Interviewer: A phenylalanine on a beta strand stands out in this site on the ATP synthase epsilon chain from Planctomycetota. The binder is a nanobody.

Target sequence: MADLRLVLVTPEKTLFDRPVASLQVPLFDGGAGVYPGRAPLVGRLGAGVLRLRGAGGESESYFIDGGFVQVKGPVVSVLTNSAVECGQISRRVAQQQLSAVLAERAALDEEYRSKARRIETARRRLQAAGRE

Starting nanobody: QVQLVESGGGLVQAGGSLRLSCAASGSISNILAMGWYRQAPGKQRELVAAILFNGFPLYADSVKGRFTLSRDNAKNTVYLQMNSLKPEDTAVYYCNVEQRDQYWGQGTQVTVSS

Modelled complex:
Amino acid sequence: MADLRLVLVTPEKTLFDRPVASLQVPLFDGGAGVYPGRAPLVGRLGAGVLRLRGAGGESESYFIDGGFVQVKGPVVSVLTNSAVECGQISRRVAQQQLSAVLAERAALDEEYRSKARRIETARRRLQAAGRE
Amino acid sequence: QVQLVESGGGLVQAGGSLRLSCAASGSISNILAMGWYRQAPGKQRELVAAILFNGFPLYADSVKGRFTLSRDNAKNTVYLQMNSLKPEDTAVYYCNVEQRDQYWGQGTQVTVSS
């Protein structure tokens, strides 16, 4: 029996490192389940909810702001700039952040594309606070 | 906040080699990945190779075994060694840094002739 190990890291530090029974990551083109024995996977993450289930059936959810997932044997590494438990996300603050991004001025094409990505990230963050 | 300086493109015969380089400067803390994308005329921009901050390299299937990405951490520079070049590798190659946002170089043309 092979348990997965989730390693959640930023460039500066490891945020946590635990055994898990399964996890679902927010791939750029949609969510995907990661289970013991999956073939090697490396993928790009979108902004969204990382959901895990512990060996005892406990469920935890983290909002992550993009990054990468790497699956190598039993170890799943999630490489991101930030991760926060969905229950710790203030709905009020998330709504304020969305409003602020919507109000930003964009004049150049790259600024417009960046603003669009940041709006979608902020919207998904607000949704994560409302669900869990 | 991140400036990218690319070099190394050009014209080469099929089977030949080129080496691209890209130096990053500015606000370069918390970089998740550095690498290269390419865009051929009429096609979407696609990942060629990237190196993650834990050192793990990613390659598009079409370039595996022919292209090698390396990083010089002291210079914050990535190199793409492109061997056994084919006409279908012809594209504008863009350096990319992923941080909170993506940052792009100006692009360098690679042209592979028969």

How do they meet?

Designer: Structures and outcomes alike are computed, with each substitution's effect inferred from a predicted interface rather than measured. That phenylalanine, target Phe68, touches binder Ala33, Leu52 and Glu98. Nearby, binder Leu32 and Phe53 lie against target Pro11, while binder Glu98 and Asp101 form salt bridges with target Arg44 and Arg117, respectively.

Interviewer: What does Leu52→Thr/Arg100→His do to the nanobody?

Designer: The modelled interface improves, and this mutant becomes the parent sequence. In CDR2, the smaller threonine still meets target Phe68 and Leu79. In CDR3, histidine only grazes target Asn81, as arginine does. Binder Leu32 gains target Leu79, but losses include the salt bridge to Arg44, so the contacts offer no clear explanation.

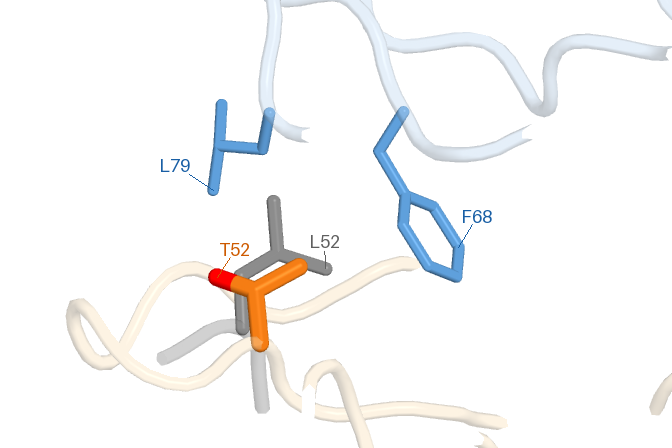
Leu52→Thr, with the old side chain gray, the new one orange, and target Phe68 and Leu79 blue. These views use one predicted model apiece and draw its polar contacts as dashes; the discussion ignores those that don't recur across predictions.

Interviewer: And Leu32→Met, in CDR1?

Designer: Computed binding goes down. Methionine keeps leucine's contacts with target Pro11, Phe68, Leu79 and Thr80 and adds Asn81, while binder Leu58 loses target Val42. Branched leucine may fit this patch better than a flexible chain.

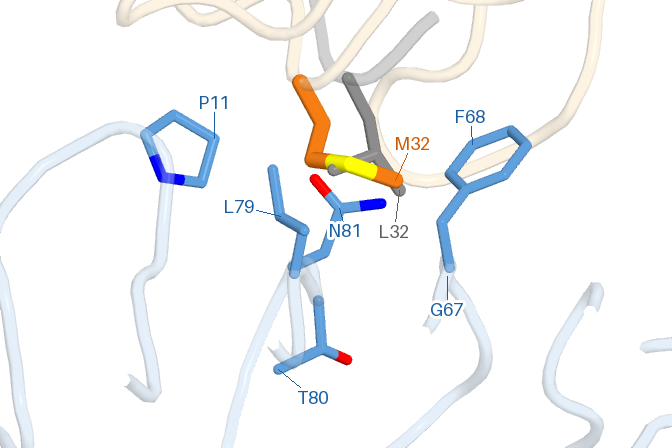
Leu32→Met beside target Pro11, Phe68, Leu79, Thr80 and Asn81.

Interviewer: What about Leu32→Ser/Phe53→Trp?

Designer: It is a far poorer predicted binder, with no reliable placement on the target. Serine removes nonpolar bulk, and tryptophan enlarges a CDR2 ring that rests on target Val9, Thr10, Pro11 and Leu79. Either could be responsible.

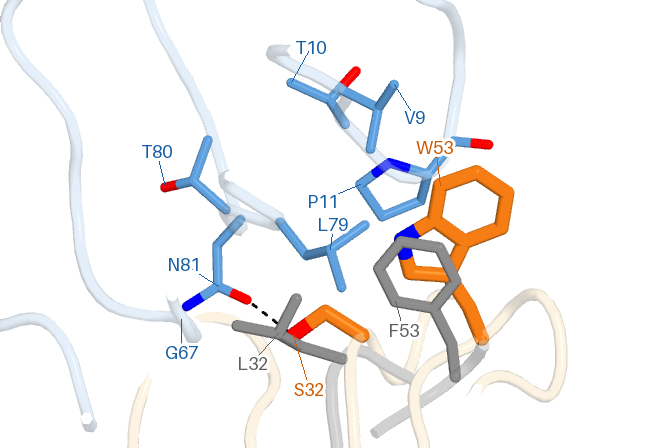
Leu32→Ser/Phe53→Trp with target Val9, Thr10, Pro11 and Leu79.

Interviewer: How does Phe56→Met/Gln99→Lys fare?

Designer: It is expected to be a stronger binder, and both substitutions join the parent sequence. In CDR2, methionine keeps target Gln70 and also reaches Val42, perhaps because it can bend along the strands. In CDR3, Lys99 lacks glutamine's backbone hydrogen bond to target Asn81, but binder His100 now settles against that residue. Neither substitution can take sole credit.

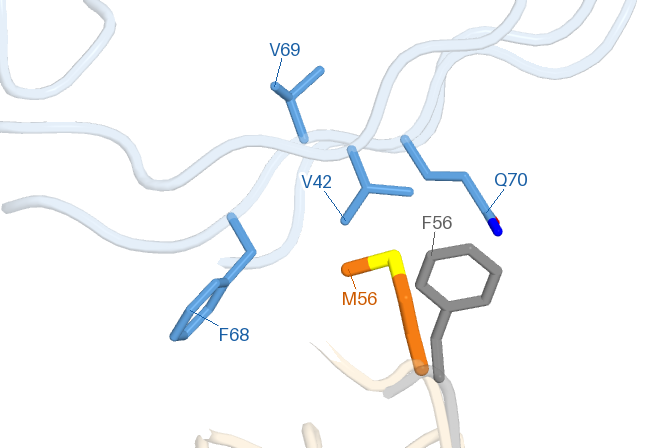
Phe56→Met near target Val42, Phe68 and Gln70.

Interviewer: What happens with Leu32→Asn/His100→Asn?

Designer: The modelled interface deteriorates sharply, leaving the nanobody's position uncertain. Both original residues touch target Asn81, and leucine also covers the adjacent nonpolar patch, which probably suits a polar amide poorly.

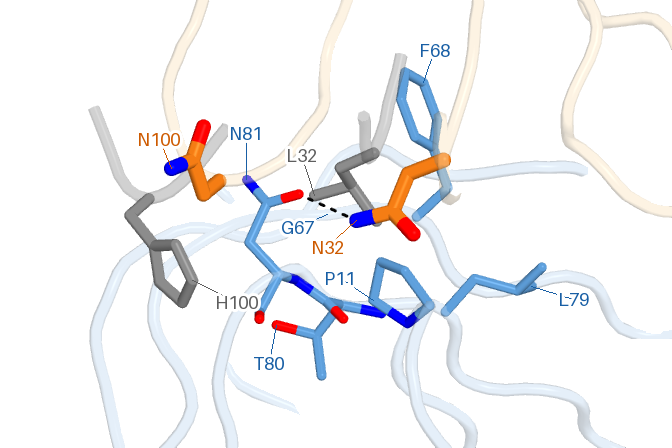
Leu32→Asn/His100→Asn with target Pro11, Phe68, Leu79 and Asn81.

Interviewer: And Leu32→Ser/Asp101→Gln?

Designer: Computed binding goes far down, and no dependable arrangement emerges. Besides shrinking leucine, this removes a CDR3 carboxylate that hydrogen-bonds to target Ser114 and pairs with Arg117. Neutral glutamine cannot form that salt bridge.

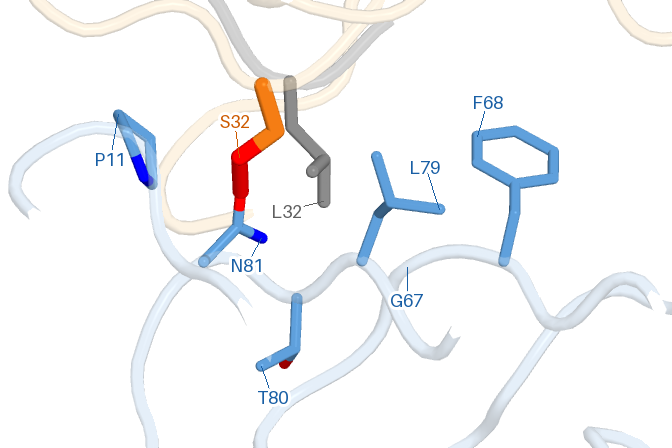
Leu32→Ser beside target Pro11, Phe68 and Leu79.

Interviewer: What comes of Thr52→Asn/Asp101→Asn?

Designer: This mutant is a poorer predicted binder. Asn52 retains target Phe68 and Leu79, but Asn101 gives up target Ser114 and Arg117 and merely brushes Arg118. Binder Leu32 also loses Phe68. The missing charge may matter, though its effect is not isolated.

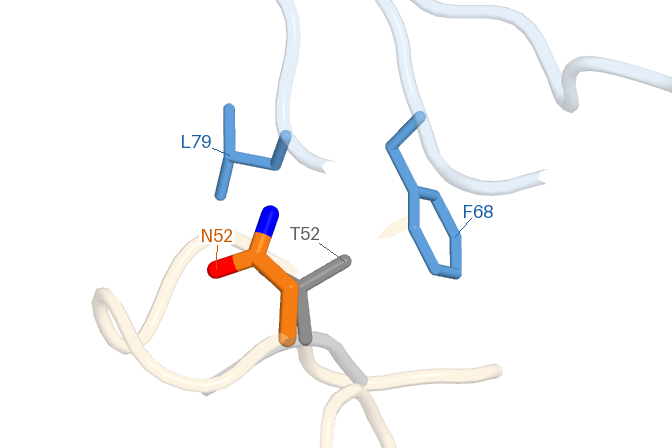
Thr52→Asn with target Phe68 and Leu79.

Interviewer: And Thr52→Ser/Asp101→Trp?

Designer: It is expected to be a weaker binder. Serine, lacking threonine's methyl group, keeps target Phe68 but loses Leu79. Tryptophan finds no stable partner to replace aspartate's polar contacts, and binder Leu32 again parts from Phe68.

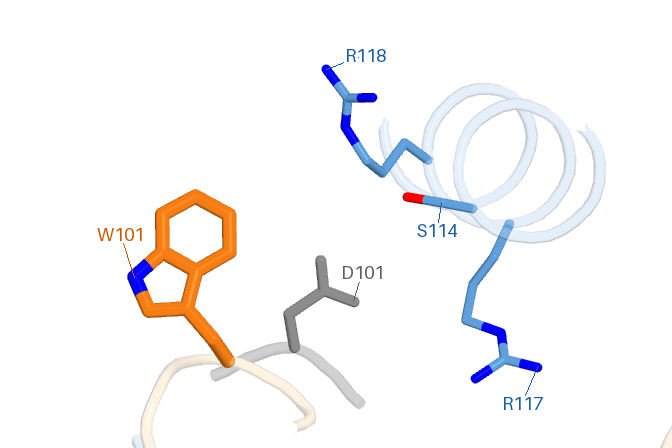
Asp101→Trp with target Ser114, Arg117 and Arg118.

Interviewer: How about Leu32→Tyr/Met56→Asn?

Designer: The modelled interface deteriorates greatly, with no trustworthy pose to inspect. Tyrosine may be too bulky for leucine's place, while asparagine offers less nonpolar surface than methionine to target Val42.

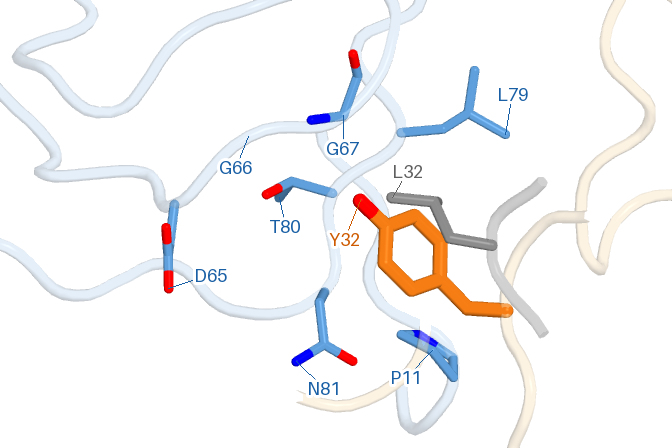
Leu32→Tyr near target Pro11, Asp65, Leu79 and Asn81.

Interviewer: What does Ala50→Leu/Glu98→Arg do?

Designer: Computed binding goes down steeply. In CDR2, either side chain at position 50 touches target Phe68. In CDR3, glutamate skims target Gly67, Phe68 and Asn81, whereas arginine makes no lasting contact. Crowding by leucine or repulsion from the target's arginines is possible, but the contacts do not settle it.

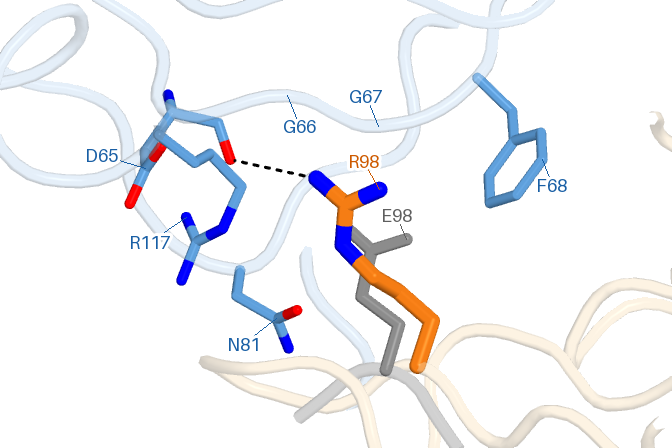
Glu98→Arg with target Gly67, Phe68, Asn81 and Arg117.

Interviewer: And Glu98→Asp?

Designer: Computed binding goes up, making this the parent sequence. Aspartate turns a glancing contact with target Asn81 into a hydrogen bond, and binder His100 adds a backbone hydrogen bond to the same residue. The shorter chain seems to position the same charge better.

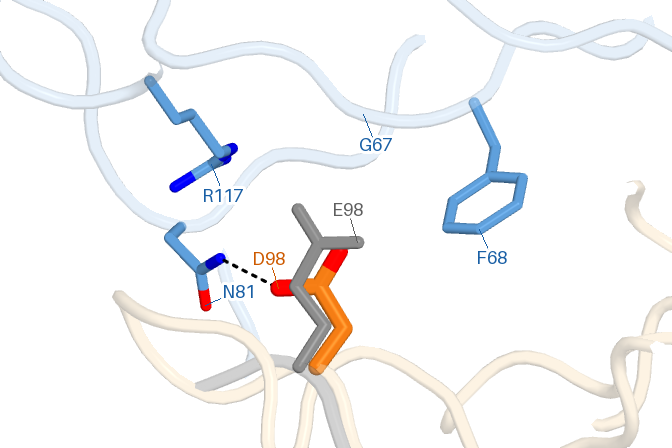
Glu98→Asp with target Gly67, Phe68, Asn81 and Arg117.

Interviewer: What about Leu32→Asn/Asp98→Gln?

Designer: It is a much poorer predicted binder and cannot be placed with confidence. It replaces both leucine's nonpolar surface and the aspartate bonded to target Asn81, so either loss may contribute.

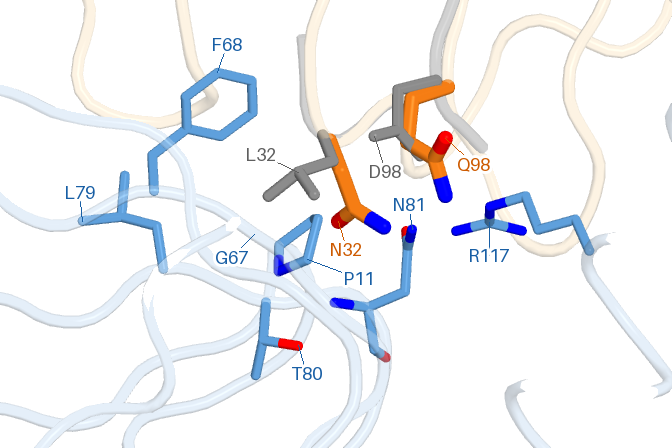
Leu32→Asn/Asp98→Gln overlaid on the parent's pose, with target Pro11, Phe68, Leu79 and Asn81.

Interviewer: How does Lys99→Gly fare?

Designer: The modelled interface deteriorates severely. Lysine hardly meets target Asn81, and glycine actually gains a backbone hydrogen bond there. However, binder Asp98 and Leu32 lose their contacts with Asn81, and binder Ala50 loses target Phe68. Glycine's flexibility may unsettle CDR3 and its neighbours.

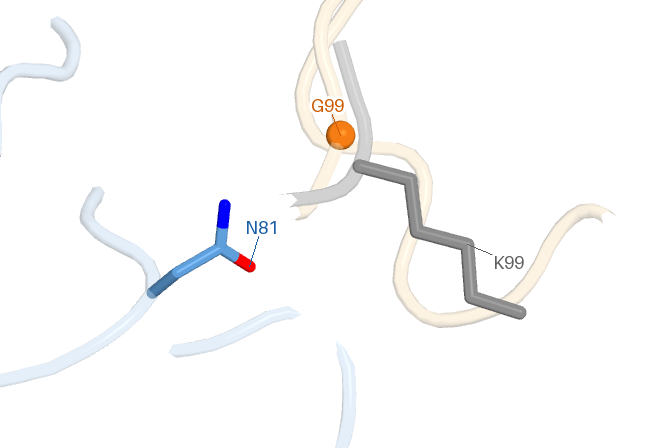
Lys99→Gly beside target Asn81.

Interviewer: And Leu32→Asn/Leu58→Lys?

Designer: It is expected to be a far weaker binder, and its placement is unresolved. In the parent sequence, Leu58 of CDR2 spans target Val42, Gly43, Arg44 and Phe68. Lysine would bring positive charge near that arginine, possibly compounding the loss of binder Leu32.

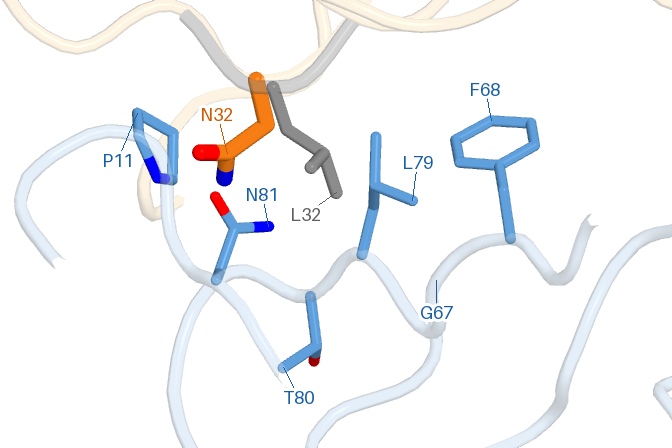
Leu32→Asn overlaid on the parent's pose, with target Pro11, Phe68 and Leu79.

Interviewer: What does Thr52→Asn do alone?

Designer: Computed binding goes down. Asparagine still touches target Phe68 and Leu79, but binder Leu32 loses target Pro11. Threonine's compact, branched shape may fit better. This substitution could therefore explain some of the decline with Thr52→Asn/Asp101→Asn.

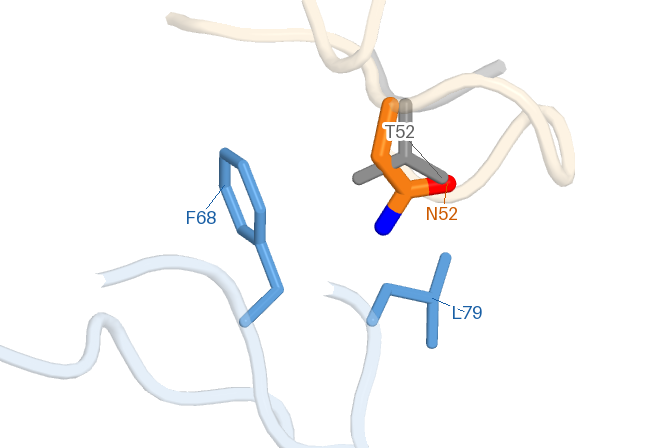
Thr52→Asn beside target Phe68 and Leu79.

Interviewer: Which design comes out best?

Designer: The one carrying Leu52→Thr/Phe56→Met/Glu98→Asp/Gln99→Lys/Arg100→His. It is a far better predicted binder than the starting nanobody, with a confidently modelled interface.

Final sequence: QVQLVESGGGLVQAGGSLRLSCAASGSISNILAMGWYRQAPGKQRELVAAITFNGMPLYADSVKGRFTLSRDNAKNTVYLQMNSLKPEDTAVYYCNVDKHDQYWGQGTQVTVSS

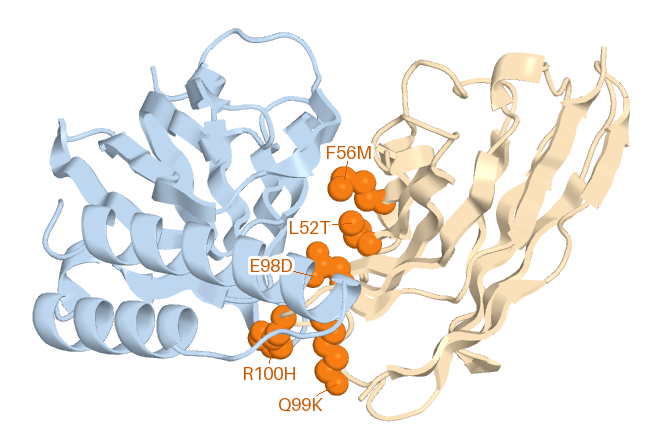
The final complex, with the target pale blue, the binder pale orange and the changed side chains as orange spheres.

Interviewer: So what does this target want from a binder?

Designer: The predictions favor nonpolar cover over target Pro11, Val42, Phe68 and Leu79, supplied by binder Leu32, Phe53, Met56 and Leu58, alongside the small Ala33, Ala50 and Thr52. In CDR3 they favor short acidic side chains, with Asp98 bonding to target Asn81 and Asp101 to target Ser114, while binder His100 also engages Asn81.

Single substitutions argue against methionine at binder position 32, asparagine at 52 and glycine at 99. Paired ones suggest, less certainly, avoiding polar or aromatic residues at 32, positive charge at 58 or 98, and loss of the acid at 101.